Engineer: What are we working with?

Analyst: A 66-residue minibinder against a ComF family protein from Helicobacter pullorum.

Target sequence: IQVSMGGGDYRTEVGQLVYDVKYKTNISEYERQQKALRLAKKAAMLIKQMKIYPCLAAIIPIPSSKIREFQPVYFIAQAIGNIVGIKVDLDYIKKVKETTELKSIKNISERMEILKGAFSCDKRYKNRKILLFDDLYRSGSTLKEVCNTLYYQGEVQKKDIFILTLTKTTSKR

Starting binder sequence: MKFDDKDDYIWLNKLDENGDIVETQVVYKGQVLILPLSEKEFERLVDSGDRSDELFKEFLKDYLKQ

Here is the predicted structure of the unmutated complex.
Amino acid sequence: IQVSMGGGDYRTEVGQLVYDVKYKTNISEYERQQKALRLAKKAAMLIKQMKIYPCLAAIIPIPSSKIREFQPVYFIAQAIGNIVGIKVDLDYIKKVKETTELKSIKNISERMEILKGAFSCDKRYKNRKILLFDDLYRSGSTLKEVCNTLYYQGEVQKKDIFILTLTKTTSKR
Amino acid sequence: MKFDDKDDYIWLNKLDENGDIVETQVVYKGQVLILPLSEKEFERLVDSGDRSDELFKEFLKDYLKQ
């Protein structure tokens, strides 16, 4: 299912590529990089259609739900940045506590309380246009929490934040 | 979500001043489409599973007339 439901061409290719880059454990680093490059070429097509593409200051990958080691999404983000000629900034947004439980919280008041504590950033992109990169589906609450952090702490206007999401297949992992 | 016959779903969202989605660019049949989706509509399309193609076609009606 998540591997390739219909066995189609490029659409199956995207779903399989995301899986391979993120989860496949028996491929070489070169092979993983080539798969990330193919994903990045597709994403670059979208980015280059943006009227404000020449004005984007950086591509900012969203930190995962856990503060830890390497995240596979960084390979994809870097490949995109290389293709579109935009810097990828891995140190701008910091996750200051684990937030796996934030995705299940539906109460808006409760989310706002946690938002002020979950992420941090500095003002390096004040009033600049930036592209957030998120490898996942779901869920607008994490993205809204990041956007609020960028707005209140980083002084980035929300209308200047653009979000690129890689869509996975509808199957479960 | 499927657009043609498989799940090729790369999405680019533009936000309004409140942080709500007001525009989505998406790959469709090798072309980039610019759709005026609300956040609710975007989430329905991203989340729809087998129904995503029908919902997507509904939003495309005016766009496809071009």

Engineer: Where does the binder sit on the target?

Analyst: Against a strand, a helix and the loops beside them. The binder's strand 1 runs along the target strand I161 to T165, with backbone hydrogen bonds from W11 to T165 and from N13 to I163. Its L12 packs on the target's L46, M50 and L164, while L15 packs on I161 and I163. V27 and V32, on strands 2 and 3, cover the target helix around M45 and L46. At the edge, the binder's D20 and E39 form salt bridges with the target's K144.

Engineer: Is any of this measured?

Analyst: No. Every gain, loss or lack of change described here is a computed estimate, and the structures are modelled too. Each variant is compared with the parent, the best design so far.

Engineer: Start near the front of the binder, in the loop before strand 1. What does F3->Y do?

Analyst: It is predicted to be neutral, so the parent stays as it is. Neither F3 nor Y3 holds a steady contact with the target. The pose shifts, and D8 loses its packing on V14 and L12 its packing on L46, yet the prediction hardly moves. The added hydroxyl probably matters little where the side chain has no partner.

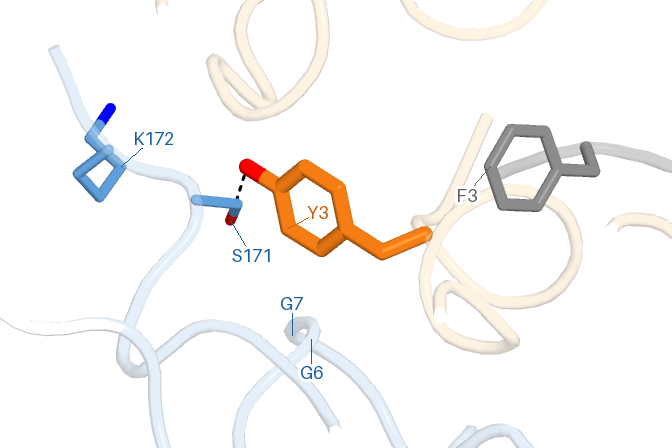
F3->Y in close-up, the old side chain gray and the new one orange, with target residues G6, G7, S171 and K172 in blue. These views use one predicted model apiece and draw its polar contacts as dashes; only those that persist from model to model count as bonds in the text.

Engineer: Next is strand 1, with L12->F. How does that variant fare?

Analyst: It is predicted to bind more weakly, and the parent is kept. L12 packs on L46, M50 and L164 of the target. F12 keeps M50 but otherwise moves to I52, L131 and F162, and the pose shifts. Both side chains are greasy, so size is the likelier problem: the bulkier ring may not fit where leucine does.

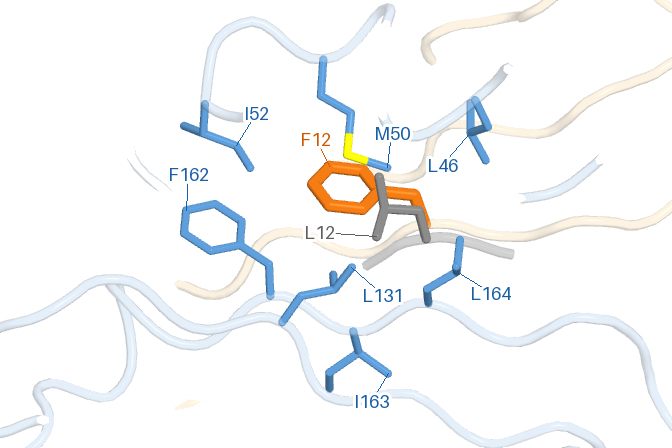
L12->F in close-up, with target residues including L46, M50, F162 and L164.

Engineer: Back in the front loop, what about D4->I?

Analyst: No real change: the edit is predicted to be neutral, and it isn't carried forward. D4 has no steady contact with the target, and neither does I4, although the pose shifts. Swapping a charge for a greasy side chain probably counts for little when nothing on the target meets it.

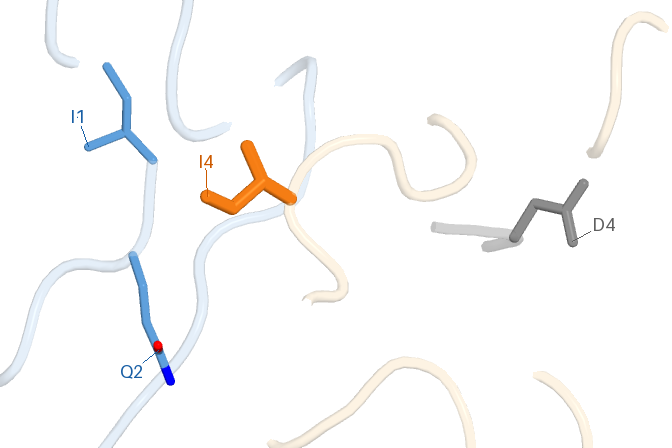
D4->I in close-up, with target residues I1 and Q2.

Engineer: Then E17->L, in the loop after strand 1?

Analyst: This one is predicted to diminish binding greatly, so E17 stays. In the parent, E17 only grazes the target's K158 and K159. With L17, the model no longer settles on a dependable placement of the binder, so there are no new contacts to read. One plausible reason is the loss of a negative charge beside those lysines.

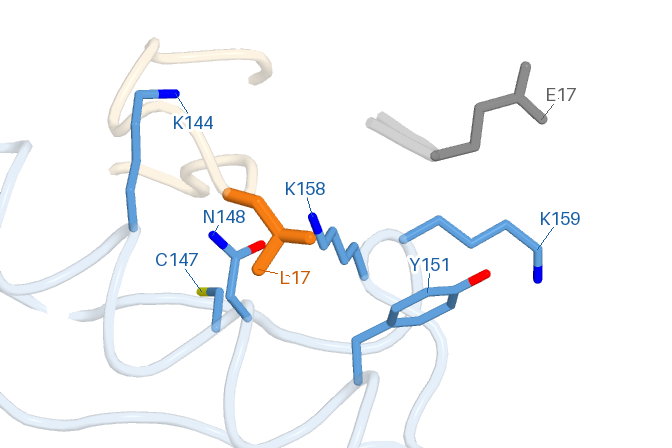
E17->L in close-up, with target residues including K144, K158 and K159.

Engineer: Y28->F, on strand 2?

Analyst: Predicted to be neutral, and the parent is unchanged. Y28 has no steady contact with the target, nor does F28, even though the pose shifts. Removing a hydroxyl that meets nothing on the target would be expected to cost little.

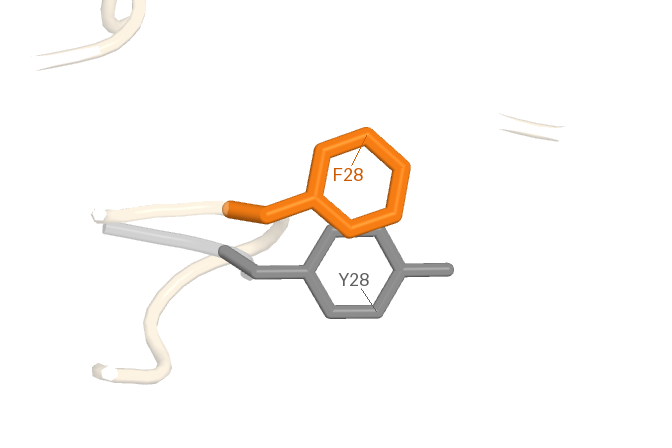
Y28->F in close-up, where no target residue is close enough to be drawn.

Engineer: What happens with D20->V, in the loop that leads to strand 2?

Analyst: The modelled interaction gets weaker, and D20 is retained. D20 forms a salt bridge with the target's K144. V20 has no charge to offer that lysine, finds no steady contact of its own, and the pose shifts. The lost charge pairing is the likely cause.

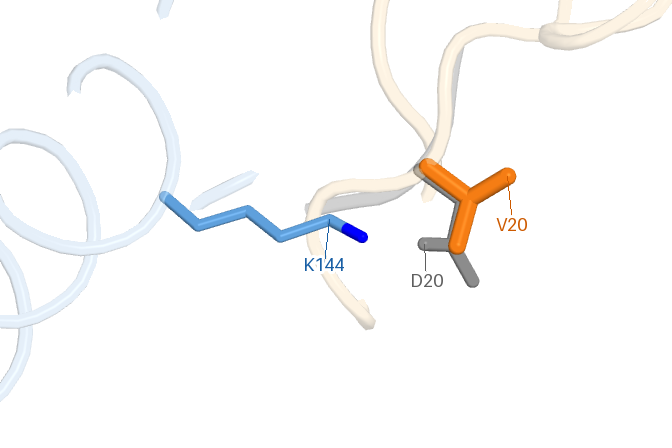
D20->V in close-up, with target residue K144.

Engineer: Strand 1 again: N13->L?

Analyst: The variant is predicted to bind more weakly, so the parent keeps N13. The contacts don't explain it. The backbone hydrogen bond with the target's I163 survives, and the L13 side chain even adds packing on that same residue. More greasy contact at one spot evidently need not mean a better prediction overall.

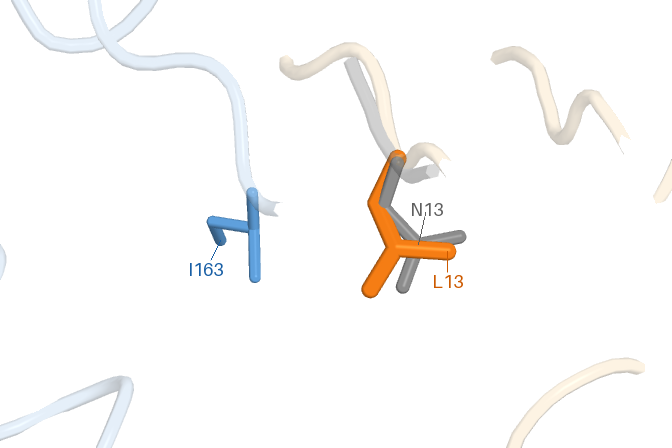
N13->L in close-up, with target residue I163.

Engineer: And E43->S, on helix 1?

Analyst: It is predicted to be neutral, and E43 remains. E43 makes only light contact with the target's G140, and S43 has no steady contact. Elsewhere, as the pose shifts, the binder's S52 gains a hydrogen bond to K168 while L12 loses its packing on L164. Those changes may roughly cancel.

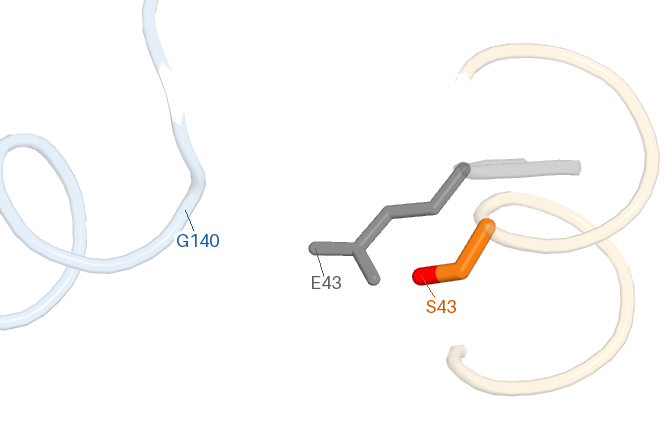
E43->S in close-up, with target residue G140.

Engineer: How about W11->V, on strand 1?

Analyst: Binding is predicted to be far weaker, and W11 stays in the parent. The contact listed for W11 is a backbone hydrogen bond with the target's T165, which valine could in principle also make. Yet the model finds no trustworthy pose for the variant. Valine is much smaller and not aromatic, so the lost bulk may matter, though the contacts alone don't show how.

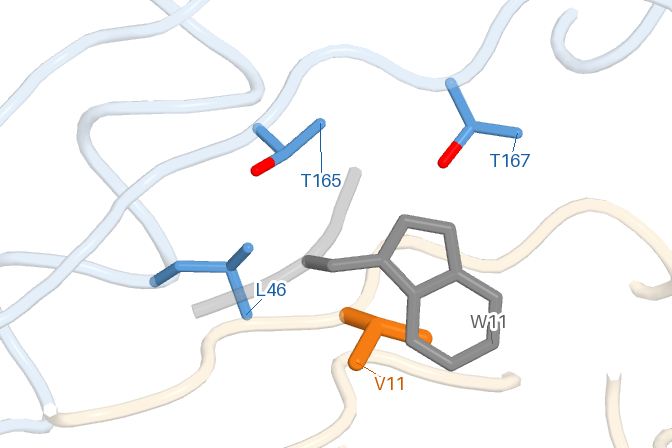
W11->V in close-up, with target residues L46, T165 and T167.

Engineer: Position 12 once more, this time L12->Y?

Analyst: That is predicted to be strongly deleterious, so the parent still has L12. Leucine's packing on L46, M50 and L164 is replaced by no reliable pose at all. As with F12, a large ring may be too big for this greasy patch. Tyrosine also brings a polar hydroxyl, which could add to the cost.

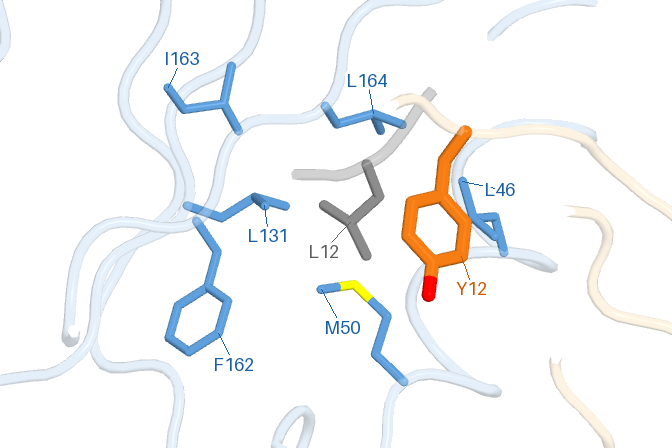
L12->Y in close-up, with target residues including L46, M50, L131 and L164.

Engineer: L15->F, at the far end of strand 1?

Analyst: The modelled interaction gets much weaker, and the edit is dropped. L15 packs on the target's I161 and I163, but with F15 the binder has no well-defined placement. Phenylalanine is just as greasy, so its larger size is the more likely fault.

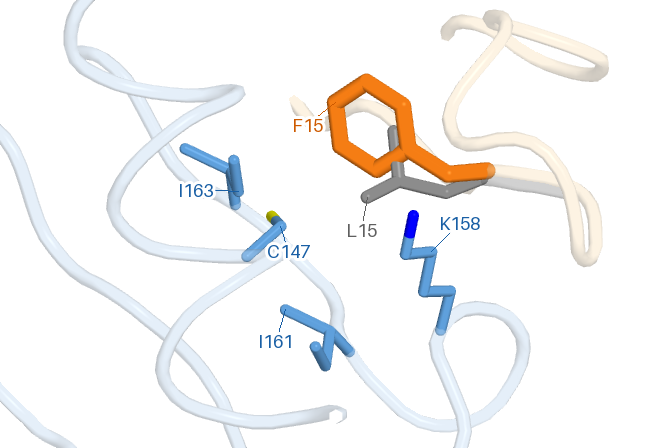
L15->F in close-up, with target residues C147, K158, I161 and I163.

Engineer: What does E17->Y do, in the loop just beyond?

Analyst: It is predicted to bind far more weakly, and E17 is kept. The glutamate's light touch on K158 and K159 gives way to an unresolved pose, as it does with L17. Leucine and tyrosine differ in shape and polarity, but both remove the negative charge, which fits the idea that the charge suits this lysine-rich edge.

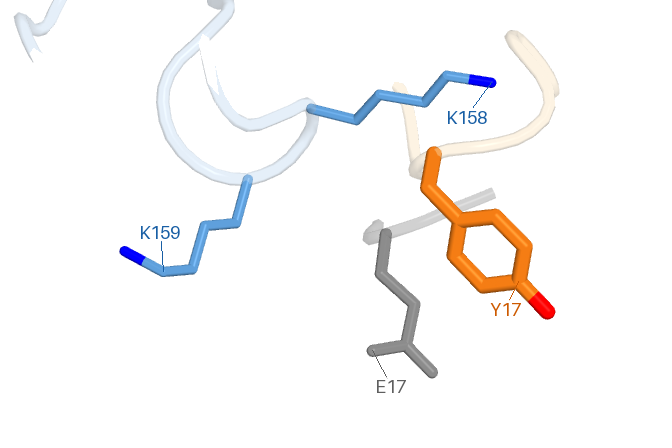
E17->Y in close-up, with target residues K158 and K159.

Engineer: Now Y9->Q, in the loop just before strand 1?

Analyst: This edit is predicted to boost binding, and Q9 joins the parent. Y9 lightly touches T165, L166, T167 and K168 of the target. Q9 is just as light in its contacts, but reaches T12 and V14 while still meeting L166, T167 and K168. L12 loses its packing on L46 as the pose shifts, so the contacts don't clearly account for the gain. A smaller, polar side chain may simply suit this spot better than an aromatic one.

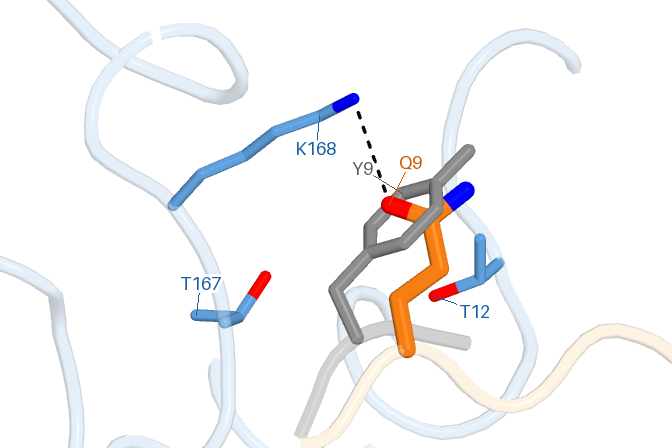
Y9->Q in close-up, with target residues T12, T167 and K168.

Engineer: With Q9 in the parent, what does D50->E do at the end of helix 1?

Analyst: The variant is predicted to bind more tightly, so the parent now carries Q9 and E50. D50 barely meets the target's Y10, whereas E50 forms a salt bridge with K168 and packs on T170. The charge is the same, so the longer side chain probably makes the difference. Elsewhere, L12 gains packing on L46 and I47, and Q25 packs on L46.

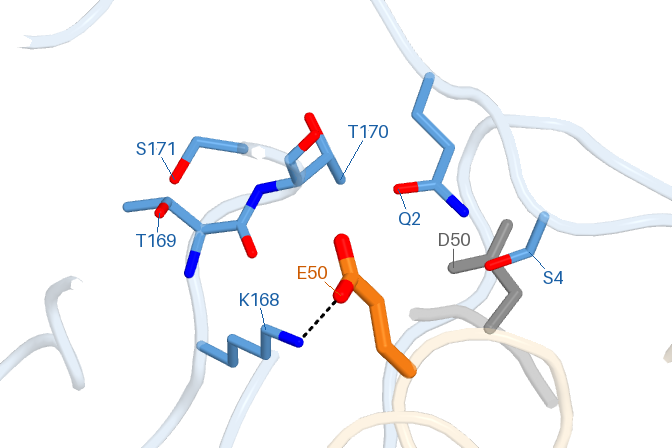
D50->E in close-up, with target residues including K168, T169 and T170.

Engineer: Position 9 again: Q9->Y, which brings back the starting tyrosine while keeping E50?

Analyst: It is predicted to diminish binding, and Q9 stays. Q9 packs on the target's T12, while Y9 only brushes V14 and T167. V27 gains packing on M45, but L12 loses I47 and Q25 loses its hydrogen bond to the backbone of L46. Glutamine is therefore favored over tyrosine with either residue at position 50, again suggesting that a large aromatic ring fits poorly here.

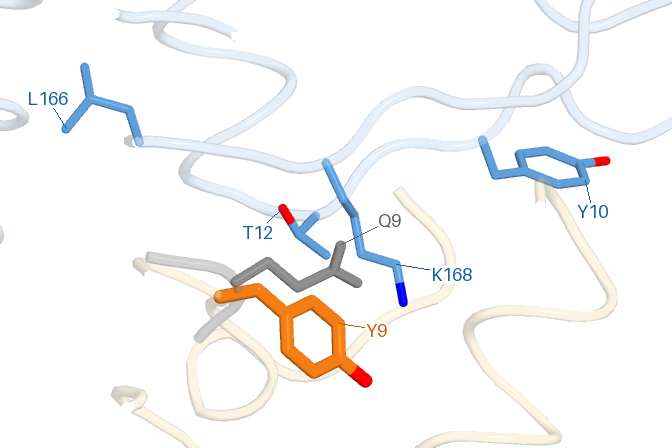
Q9->Y in close-up, with target residues Y10, T12, L166 and K168.

Engineer: V46->E, on helix 1?

Analyst: Predicted to be severely deleterious, so V46 remains. V46 packs on the target's Y137. E46 keeps that packing and adds a hydrogen bond to Y137, so the local contacts don't explain the drop. The pose shifts, however, and L12 loses I47 while Q25 loses its contacts with L46. Placing a charge where a greasy side chain sat may be what costs so much.

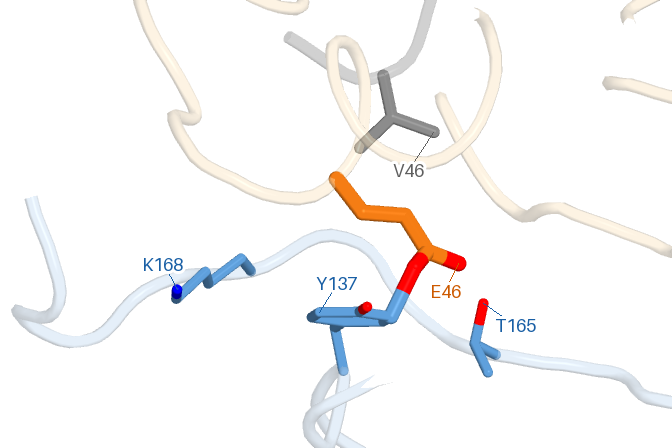
V46->E in close-up, with target residues Y137, T165 and K168.

Engineer: What about V32->I, on strand 3?

Analyst: The modelled interaction gets stronger, and I32 is carried forward beside Q9 and E50. Valine and isoleucine pack on the same target residues, M45, L46 and Q49. What is new lies elsewhere: F3 now packs on K42, M45 and L46. Isoleucine is slightly larger and still greasy, which may help fill the surface over this helix.

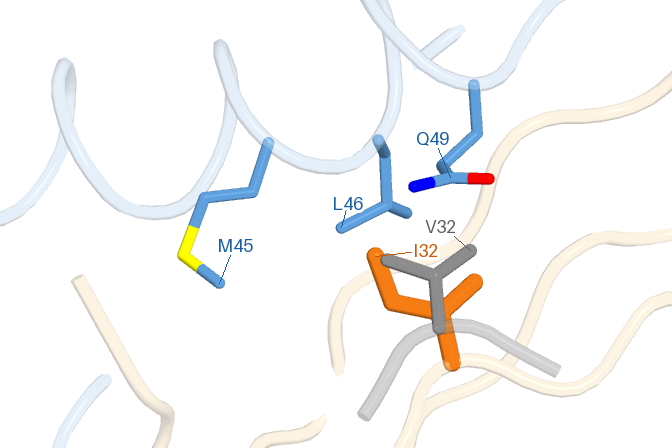
V32->I in close-up, with target residues M45, L46 and Q49.

Engineer: And F3->Y on this parent, which has Q9, E50 and I32?

Analyst: Here it is predicted to weaken binding greatly, and the parent keeps F3. On the starting design the same edit was neutral, but F3 had no steady contact then. Now it packs on K42, M45 and L46, and Y3 loses all of that. The pose shifts, W11 no longer packs on T165, and Q25 gives up its hydrogen bond to the L46 backbone. The polar hydroxyl may be poorly suited to this greasy contact.

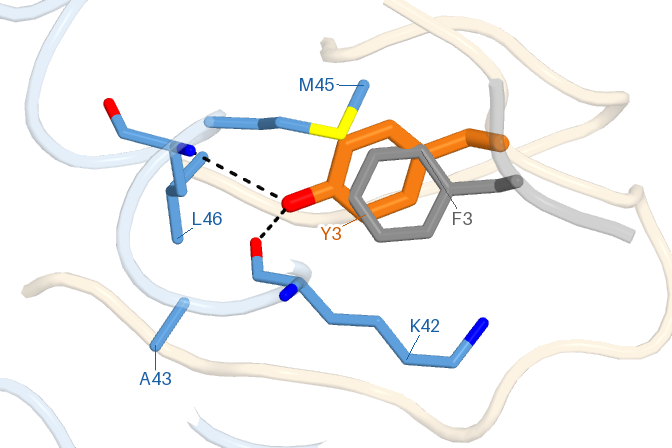
F3->Y in close-up on the later parent, with target residues K42, A43, M45 and L46.

Engineer: Which design comes out best overall, then?

Analyst: The parent as it now stands, with Y9->Q, D50->E and V32->I together. It is predicted to bind far more tightly than the starting design, and its modelled interface is a confident one.

Final binder sequence: MKFDDKDDQIWLNKLDENGDIVETQVVYKGQILILPLSEKEFERLVDSGERSDELFKEFLKDYLKQ

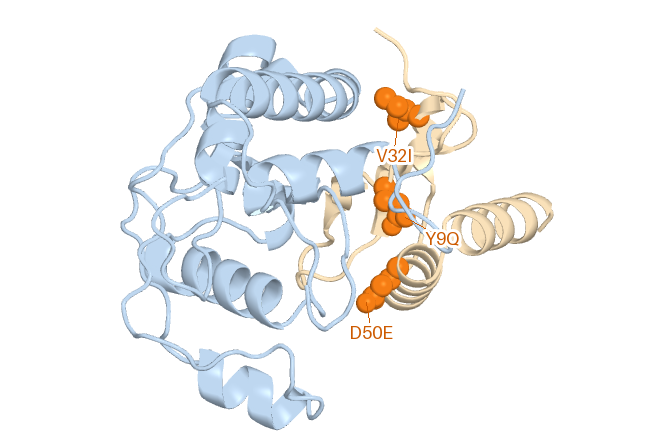
The whole final complex, target in pale blue and binder in pale orange, with the side chains that differ from the start shown as orange spheres.

Engineer: What does this target want from a binder?

Analyst: The predictions favor a strand laid along I161 to T165, with well-sized side chains. Leucine is preferred at 12 and 15, where bulkier aromatics do worse, and tryptophan at 11 over the much smaller valine. Asparagine beats leucine at 13, for reasons the contacts don't reveal.

Over the target helix, around M45 and L46, they favor greasy side chains: isoleucine at 32, and phenylalanine at 3 once it packs there. Position 46, against Y137, prefers valine to a charged glutamate.

Around the lysines, negative charge looks useful: D20 for K144, E17 near K158 and K159, and E50, long enough to reach K168. E39 and D47 also form salt bridges in the final model, with K144 and K168, but no edit tests them. At position 9, by T12, glutamine is preferred to tyrosine.

So the things to avoid are oversized rings on strand 1, lost acids beside lysines, and a charge at position 46. Edits at 4, 28 and 43 look neutral, but only on the starting design. F3 shows why that matters: a residue with no contact in one parent can become important in the next, so a neutral result is worth checking again once the pose changes.